Substitutions in an antibody Fv directed against an OB-fold protein

The target is an OB-fold nucleic acid binding domain protein from Euryarchaeota.

Target sequence: MPDRFTKSPFKKVKIKEIPNEKYVSVVGAIIKKDRNDILLDDGTGQIEVVFGEDITFKEGDIVRVFGVAISGSLKGELIQDMSELDIKLYRESFDKIKSLYYK

Starting Fv, with heavy and light chains each numbered sequentially: VH: EVQLVQSGAEVKKPGSSVKVSCKASGGTFSRMAFSWVRQAPGQGLEWMGGISPFFETANYAQKFQGRVTITADESTSTAYMELSSLRSEDTAVYYCARSEHAYYADIDSWGQGTLVTVSS VL: NFMLTQPHSVSESPGKTVTISCTRSSGSIGRFPVYWYQQRPGSAPTTVIYRHSERPSGVPDRFSGSIDSSSNSASLTISGLKTEDEADYYCQSFDSSTREVVFGGGTKLTVL

A model of the two together, with the target as the first chain:
């Protein structure tokens, strides 16, 4: 856990607002899936996410993707199922955890 | 198993508004998405707009932008479509259509339809 | 926006196979899932093909969906055609640039 608290976390962003930053996280619905590629939509935009290995998620799943923005796509490093989390509490907790982490 | 029950038929005058409801039973409403699709007599299906409550977004077909408002009320498990400035061309059956995922284009079930008649 | 073009009508005899096409005017047909809906007269639509080729529970396996990238089209195929299959059929896809759902114009299937 110490390394997690001393490293820069992935910045939570909306897809339409993905900056030049290397490390981002986005939450969205999978609207199209190929073996290891997905098209993710968060209501503000769409982005293709490419993973290094096959993923088990499917169209319609709500996921959080951590990745690096490269040439208009994300190189996906981690994908998490958001179906079991209270998204309202996640949004509130994420902001609070981020504040504590960087203070 | 999800059921979609829409409000009853309505007769409206030109220039007025109509608000159609769609109550979803079964499933987890906060994870659903809804589309509103209309069908004029003898015509095909026409998408009006959709809502993804999970992402707090609604999107509308350009043709209806400014006249249609789509909302959702989690406390009553009900989606709504309101169409304003009605014209006789708005006479149609209005369907709600549901996705069990938070993506309104991923339609898996349909309401029974609501006939709205606009006449002078 | 793009259009989804379907033949206005198709007909075929009971027991035979019919294919209904759905051609996308711009952008790749395979980029977004394609859905198919059946609508019998006086009834609400029902989903018969989900995400290109998946069948919802209760839909017979004689209904199938496919994609052809070379013609930029999707197809609904109904084998072992029955008189109860007589209905209007609509394809549907998504326009990512406008975030709009797009329906095809519909195809009337007549079982002779």
């Amino acid at each position: 856990m110490p390394d997690r608290f001393t490293k820069s976390p992935f910045k939570k962003v909306k897809i339409k607002e993905i900056p030049n930053e290397k490390y981002v996280s986005v939450v969205g619905a999978i609207i199209k899936k190929d073996r290891n590629d997905i098209l993710l939509d968060d209501g503000t935009g769409q982005i293709e996410v490419v993973f290094g290995e096959d993923i088990t998620f499917k169209e319609g799943d709500i996921v959080r993707v951590f990745g690096v923005a490269i040439s208009g796509s994300l190189k996906g490093e981690l994908i998490q199922d958001m179906s079991e989390l209270d998204i309202k509490l996640y949004r509130e907790s994420f902001d609070k955890i981020k504040s504590l982490y960087y203070k | 198993e999800v059921q979609l029950v829409q409000s009853g038929a309505e007769v409206k005058k030109p220039g007025s508004s109509v608000k159609v409801s769609c109550k979803a039973s079964g499933g987890t409403f906060s994870r659903m998405a809804f589309s509103w699709v209309r069908q004029a007599p003898g015509q095909g299906l026409e998408w009006m707009g959709g809502i993804s409550p999970f992402f707090e977004t609604a999107n509308y077909a350009q043709k209806f932008q400014g006249r249609v408002t789509i909302t959702a009320d989690e406390s009553t498990s009900t989606a709504y479509m309101e169409l304003s400035s009605l014209r006789s061309e708005d006479t149609a059956v209005y369907y709600c259509a549901r996705s069990e995922h938070a993506y309104y284009a991923d339609i898996d079930s349909w309401g029974q339809g609501t006939l709205v008649t606009v006449s002078s | 926006n793009f259009m989804l073009t379907q033949p206005h009508s198709v007909s075929e005899s009971p027991g035979k196979t019919v294919t209904i096409s759905c051609t996308r005017s711009s952008g790749s047909i395979g980029r977004f899932p394609v859905y198919w809906y059946q609508q019998r007269p006086g009834s609400a639509p029902t989903t018969v093909i989900y995400r290109h080729s998946e069948r919802p529970s209760g839909v017979p396996d004689r209904f199938s969906g496919s994609i052809d990238s070379s013609s930029n089209s999707a197809s609904l195929t109904i084998s072992g055609l029955k008189t109860e299959d007589e209905a209007d059929y609509y394809c549907q896809s998504f326009d990512s640039s406008t975030r709009e759902v797009v329906f095809g114009g519909g195809t009337k299937l007549t079982v002779l």

All structures and effects described here are computed predictions, and real binding may differ from them.

The first mutant changes heavy phenylalanine 55, which lies against target Val27, Gly28, Ala29 and Asp42, to tyrosine. Introducing this substitution keeps the predicted affinity about the same, so the starting design remains the parent, the best design so far. The tyrosine hydrogen bonds to the backbone of target Ala29 but leaves Val27, and the polar gain may simply offset the lost packing.

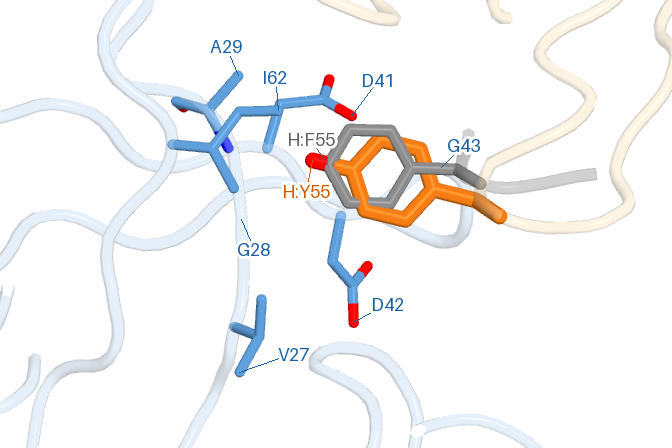
Heavy phenylalanine 55 (old side chain, gray) to tyrosine (new, orange), with target residues including Val27, Ala29 and Asp42 in blue. In every panel, a dashed line is a polar contact in that particular model; the description keeps to bonds found in a majority of the models.

Heavy tyrosine 103, resting on target Ile31, is next changed to phenylalanine. Carrying this substitution, the binder is predicted to attach more firmly, and the mutant becomes the parent. The ring keeps target Ile31 and also meets Asp41. Removing the hydroxyl probably lets it settle against these strand residues without the cost of burying a polar group.

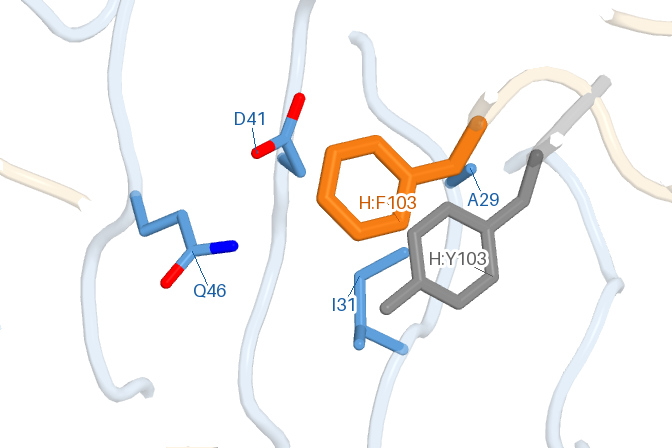
Heavy tyrosine 103 to phenylalanine, beside target Ile31 and Asp41.

A double mutant changes heavy threonine 57 to lysine and light arginine 99 to glutamine. Both original residues touch target Gly43, and the arginine also forms a salt bridge with target Asp41. With this pair, the modelled hold on the target loosens. The complex cannot be placed reliably, so loss of the salt bridge is only a plausible cause.

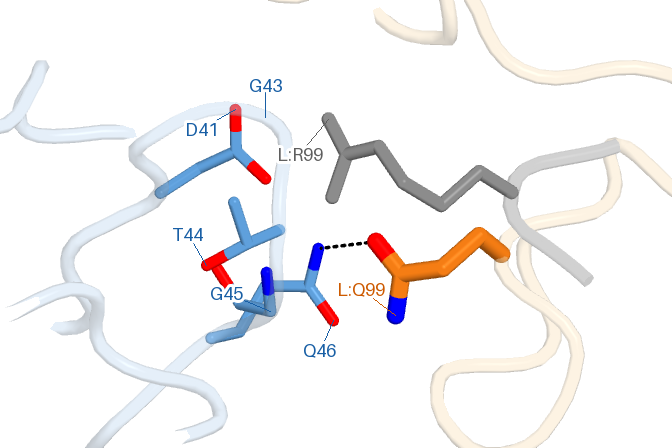
Light arginine 99 to glutamine, near target Asp41, Gly43 and Thr44.

Light arginine 31, which only grazes target Leu39, is changed to methionine. If the binder is altered in this way, it is expected to bind about as strongly, and the parent is retained. Methionine makes the same marginal contact, suggesting that the charge here contributes little.

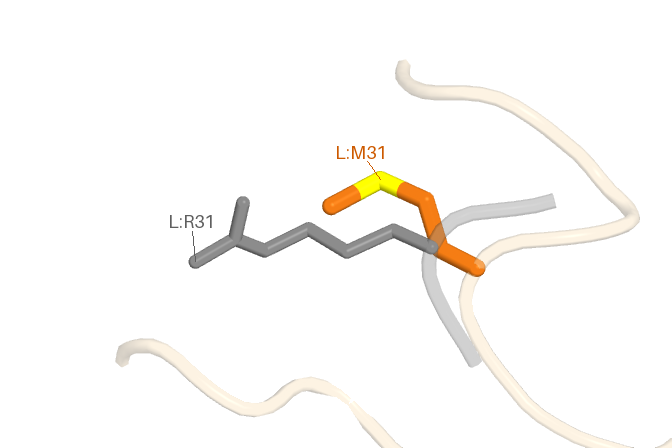
Light arginine 31 to methionine, with no target residue near enough to draw.

Heavy histidine 101 to lysine is then combined with heavy phenylalanine 103 to tyrosine. The histidine lies against target Gly60, and the phenylalanine against target Ile31 and Asp41. Introducing both lowers the predicted affinity. The lysine adds a salt bridge to target Asp61, while the tyrosine gives up Asp41. The returning hydroxyl could explain the decline, and the new charge pair evidently does not make up for it.

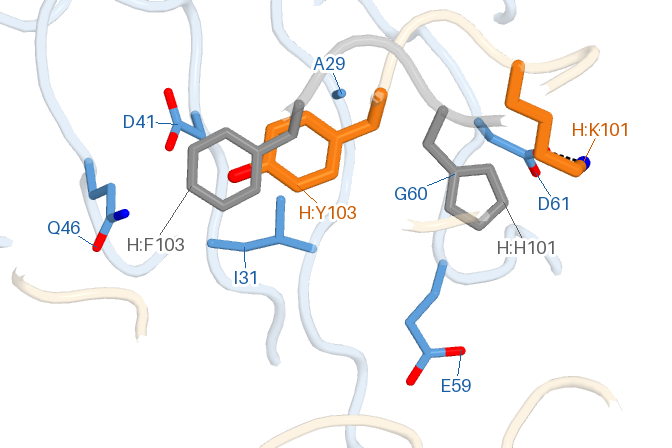
Heavy histidine 101 to lysine and phenylalanine 103 to tyrosine, with target Ile31, Asp41, Gly60 and Asp61.

Another mutant changes heavy asparagine 59 to tyrosine and light arginine 99 to lysine. The asparagine scarcely reaches target Gly43, whereas the arginine engages target Asp41, Gly43 and Thr44. Carrying both, the binder is predicted to attach far less firmly, and no dependable arrangement emerges. Lysine keeps the charge but lacks the flat, hydrogen-bonding guanidinium group, which may matter here, although the bulky tyrosine could equally be responsible.

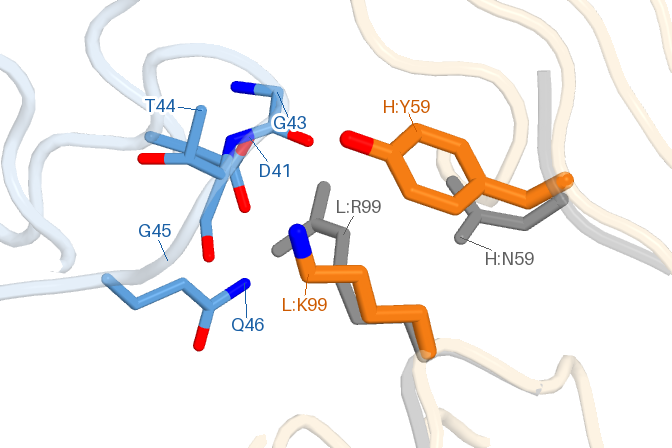
Light arginine 99 to lysine and heavy asparagine 59 to tyrosine, laid onto the parent's pose near target Asp41, Gly43 and Thr44.

Heavy phenylalanine 55 to leucine is paired with heavy phenylalanine 103 to valine. The former ring covers target Gly28, Ala29 and Asp42, and the latter target Ile31 and Asp41. With these substitutions, the computed hold loosens greatly. The new contacts are uncertain, but smaller aliphatic side chains probably cannot cover the surface that the rings did.

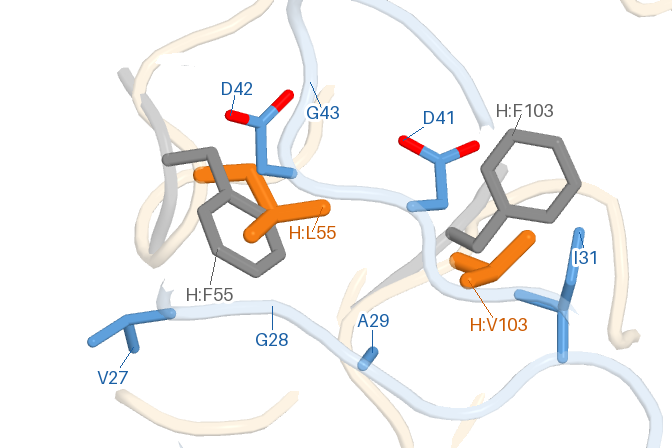
Heavy phenylalanine 55 to leucine and phenylalanine 103 to valine, with target Gly28, Ala29, Ile31 and Asp41.

Light glycine 30, whose backbone hydrogen bonds to target Lys32, is changed to aspartate. If so altered, the binder is expected to bind about as strongly, and the substitution is set aside. The same bond persists, as might be anticipated for a contact that needs no side chain.

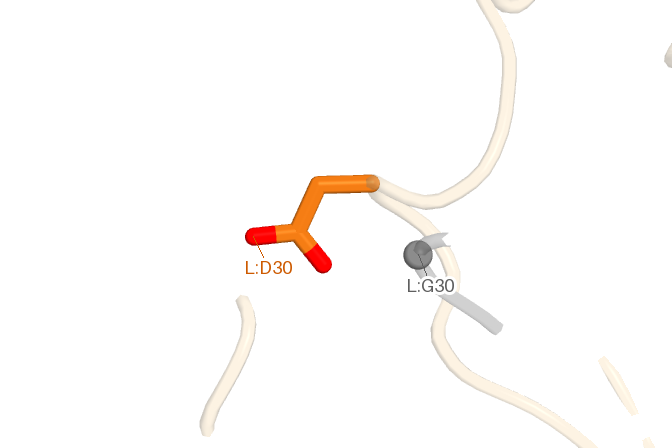
Light glycine 30 to aspartate, with no target residue within drawing range.

The next mutant changes heavy arginine 31 to methionine and heavy phenylalanine 55 to histidine. The arginine touches target Ile62 and hydrogen bonds to the backbone of Met82 and Ser83, while the ring covers target Gly28, Ala29 and Asp42. Introducing the pair sharply lowers the predicted affinity and leaves the binding mode unresolved. Lost backbone bonds, a more polar ring at heavy position 55, or both may be responsible.

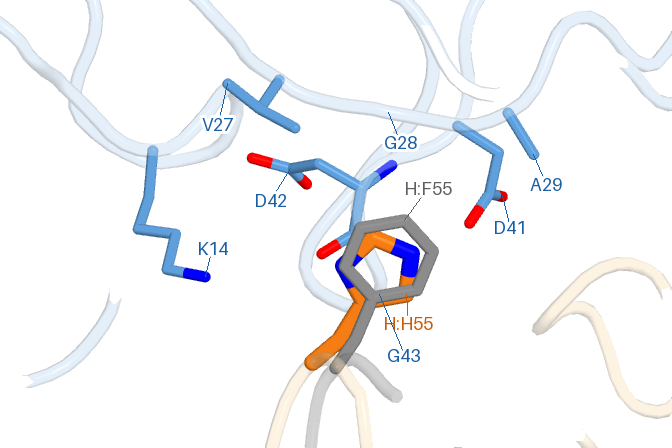
Heavy phenylalanine 55 to histidine, beside target Gly28, Ala29 and Asp42.

Heavy proline 53 to isoleucine is combined with light serine 96 to phenylalanine. The proline backbone hydrogen bonds to target Arg91, and the serine brushes target Gln46. Carrying both, the binder is predicted to attach more firmly, and this mutant becomes the parent. The isoleucine preserves the backbone bond, and the new ring spreads over target Ile31, Leu39 and Gln46. In addition, heavy Phe54 reaches target Tyr90, and heavy Glu74 pairs with target Arg91. Either the added ring or an adjustment of the heavy CDR2 loop could account for the gain.

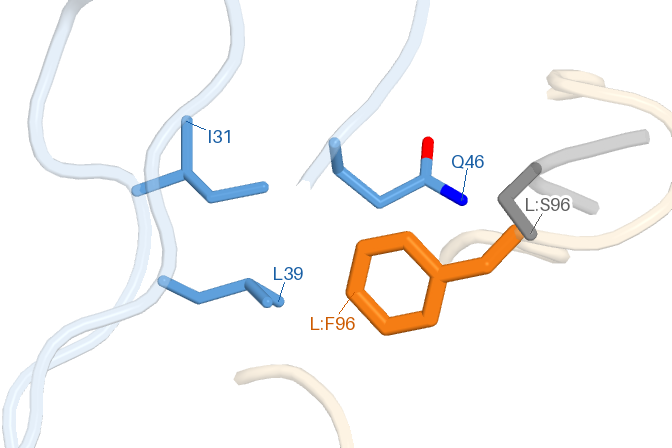
Light serine 96 to phenylalanine, with target Ile31, Leu39 and Gln46.

Heavy threonine 57, which sits against target Gly43, is changed to valine. With this substitution, the modelled hold is essentially unchanged, and threonine stays. The similarly shaped valine makes the same contact, so the hydroxyl appears dispensable.

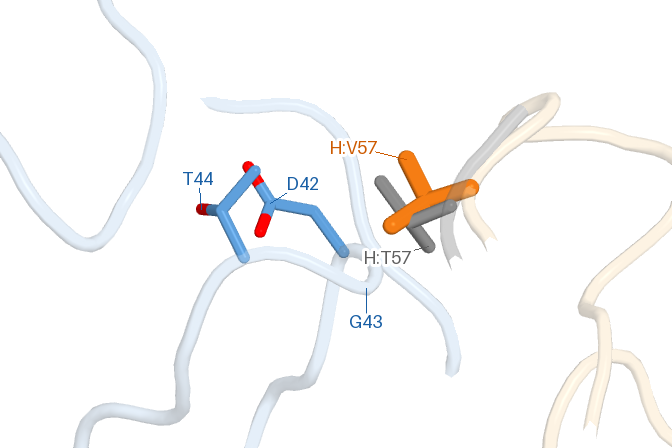
Heavy threonine 57 to valine, beside target Asp42, Gly43 and Thr44.

Heavy phenylalanine 103 to isoleucine is tested with light arginine 31 to tryptophan. The phenylalanine contacts target Ile31 and Asp41, and the arginine just reaches target Lys32. If the binder receives both, it is expected to bind less strongly. The isoleucine keeps target Ile31 but trades Asp41 for Ala29, and the tryptophan remains peripheral. A branched side chain may fit less well than a flat ring, though a cost from the tryptophan cannot be excluded.

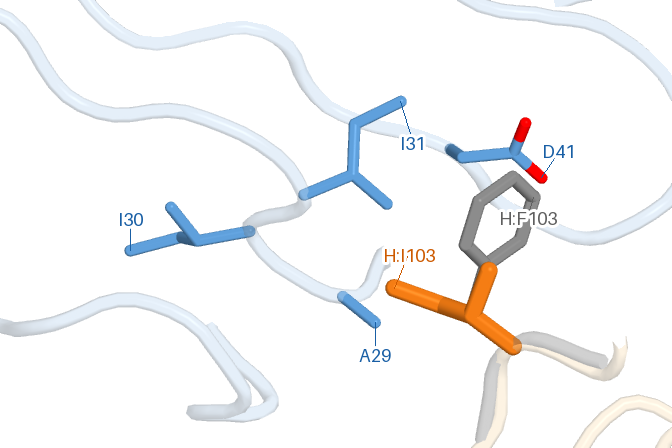
Heavy phenylalanine 103 to isoleucine, near target Ala29, Ile31 and Asp41.

A further mutant changes heavy arginine 31 to tryptophan and heavy phenylalanine 55 to leucine. In this parent the arginine forms a salt bridge with target Glu84, and the ring lies on target Val27, Gly28 and Asp42. Introducing these substitutions greatly lowers the predicted affinity, and no trustworthy structure results. This fits a need for a broad ring at heavy position 55, but does not separate that need from the loss of the arginine.

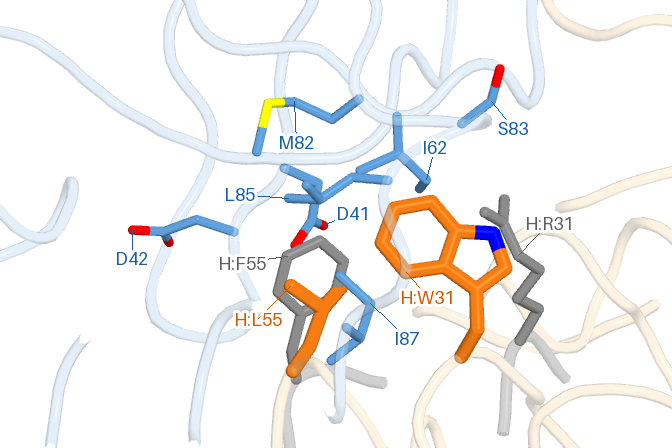
Heavy arginine 31 to tryptophan and phenylalanine 55 to leucine, with target Asp42, Ile62, Met82 and Ser83.

Heavy threonine 57 to valine, at the contact with target Gly43, is now joined by heavy phenylalanine 103 to tyrosine, at the contact with target Ile31 and Asp41. Carrying the pair, the binder is predicted to attach less firmly. The valine keeps its contact, while the tyrosine again loses target Asp41. Because valine alone is neutral in this parent, the tyrosine hydroxyl is the likely cause.

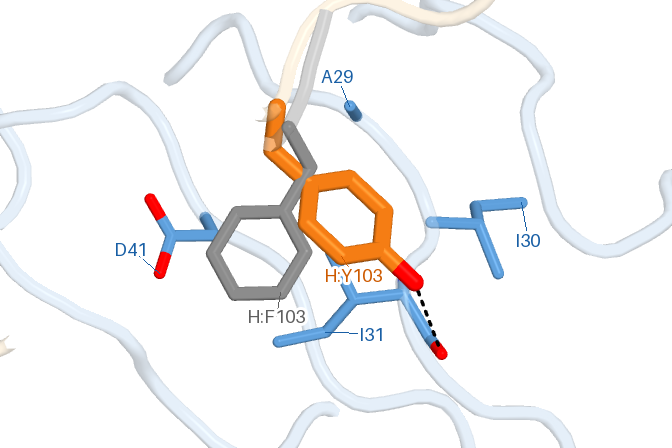
Heavy phenylalanine 103 to tyrosine, beside target Ile31 and Asp41.

Light phenylalanine 32 to glutamine is paired with light phenylalanine 96 to serine. The former ring only skims target Ile31, whereas the latter covers target Ile31, Leu39 and Gln46. With both substitutions, the computed hold tightens, and the mutant becomes the parent. The glutamine hydrogen bonds to target Gln46 and light Phe94 settles against the same residue, while the restored serine hardly touches it. A polar partner may suit this site better than added bulk. The ring at light position 96 proves unnecessary here, hinting that heavy Ile53 contributes to the earlier gain.

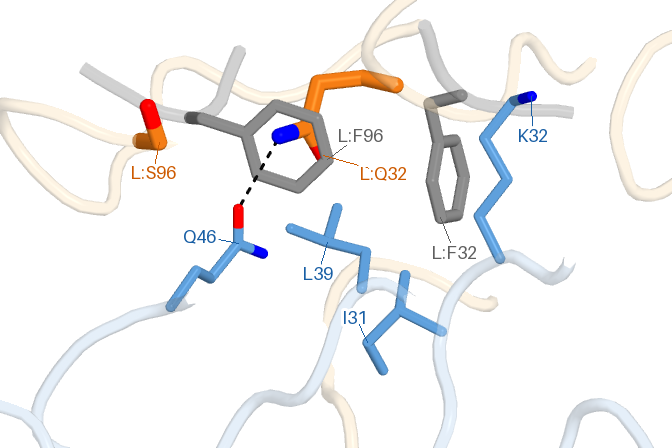
Light phenylalanine 32 to glutamine and phenylalanine 96 to serine, with target Ile31, Leu39 and Gln46.

Heavy isoleucine 53 to proline is combined with light arginine 31 to tyrosine. The isoleucine backbone bonds to target Arg91, and the arginine lies at the fringe of target Lys32 and Leu39. If changed in this way, the binder is expected to bind less strongly. The proline makes no consistent contact, heavy Phe54 loses target Tyr90, and the tyrosine stays marginal. These changes point to proline constraining the heavy CDR2 loop, although its effect is not isolated.

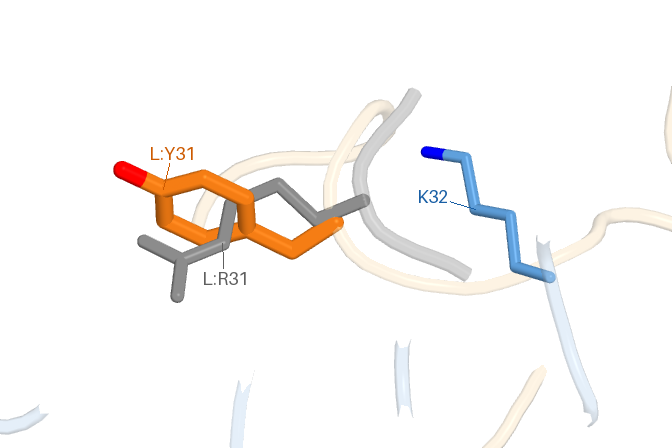
Light arginine 31 to tyrosine, near target Lys32.

Light arginine 99 is changed to asparagine. The arginine pairs with target Asp41, bonds to the Gly43 backbone and lies along Gly43 and Thr44. Introducing asparagine lowers the predicted affinity. The shorter, neutral side chain manages only a hydrogen bond to the backbone of target Thr44. Taken with the glutamine and lysine mutants, this suggests that the site rewards arginine's combination of charge, reach and shape.

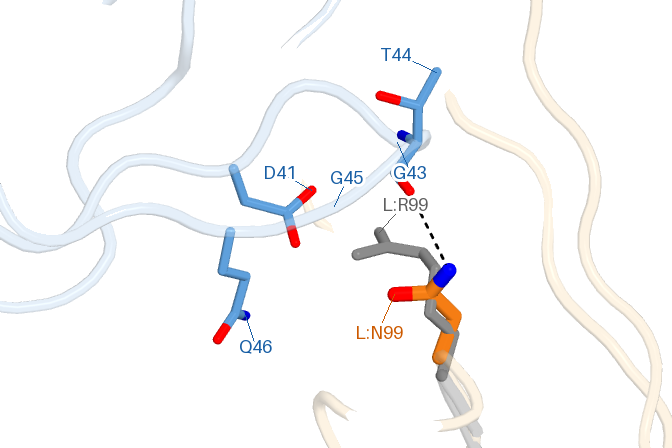
Light arginine 99 to asparagine, with target Asp41, Gly43 and Thr44.

Heavy arginine 31 to tyrosine is paired with heavy phenylalanine 55 to tyrosine. Here the arginine only grazes target Ile62 and Ile87, while the ring contacts target Val27, Gly28, Ala29, Asp42 and Tyr90. Carrying both, the binder is predicted to attach far less firmly. Heavy Tyr31 lies against target Ile62, Glu84 and Ile87. Heavy Tyr55 bonds to the backbone of target Ala29 and Asp41 but leaves Val27 and Tyr90. The contacts do not explain so large a decline. Since heavy Tyr55 is tolerated in the starting design, either replacing the arginine is costly or this parent accommodates the hydroxyl less well.

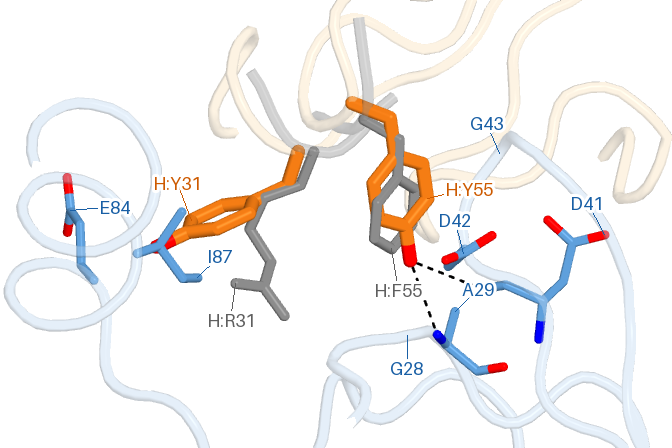
Heavy arginine 31 and phenylalanine 55 each to tyrosine, with target Ala29, Asp41, Glu84 and Ile87.

The best design overall carries heavy proline 53 to isoleucine, heavy tyrosine 103 to phenylalanine and light phenylalanine 32 to glutamine. It is predicted to bind far more strongly than the starting Fv, and its interface is modelled with confidence.

Final sequence: VH: EVQLVQSGAEVKKPGSSVKVSCKASGGTFSRMAFSWVRQAPGQGLEWMGGISIFFETANYAQKFQGRVTITADESTSTAYMELSSLRSEDTAVYYCARSEHAFYADIDSWGQGTLVTVSS VL: NFMLTQPHSVSESPGKTVTISCTRSSGSIGRQPVYWYQQRPGSAPTTVIYRHSERPSGVPDRFSGSIDSSSNSASLTISGLKTEDEADYYCQSFDSSTREVVFGGGTKLTVL

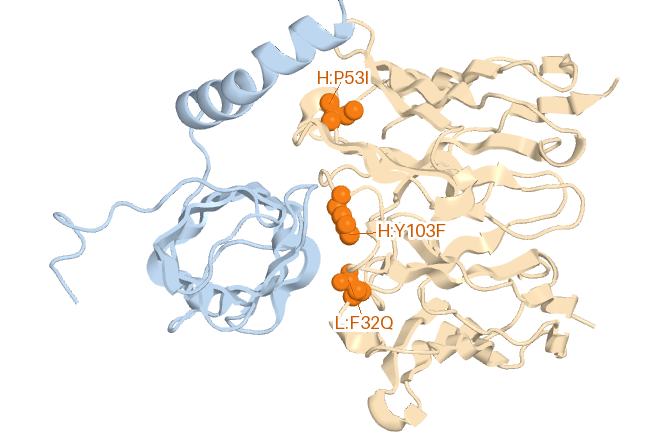
The whole final complex, with the target in pale blue, the binder in pale orange and side chains that differ from the start as orange spheres.

Against this target, the predictions favor an interface built on nonpolar aromatic rings from the heavy chain. Heavy Phe54 lies on target Ile62, Ile87 and Tyr90, heavy Phe55 covers the target strand from Val27 to Ala29, and heavy Phe103 meets target Ile31 and Asp41. Polar contacts surround these rings: light Arg99 pairs with target Asp41, light Gln32 bonds to target Gln46, light Arg51 pairs with target Glu59, and heavy Glu56 and Glu74 engage target Arg91. Isoleucine appears preferable to proline at heavy position 53, and heavy Arg31 is best kept, although it is never varied alone.

The predictions disfavor a hydroxyl at heavy position 103 and the replacement of light Arg99. On the evidence of double mutants only, they also disfavor smaller side chains at heavy positions 55 and 103, and changing heavy positions 31 and 55 together. Aspartate at light position 30, methionine at light position 31 and valine at heavy position 57 are each tolerated, but bring no predicted gain.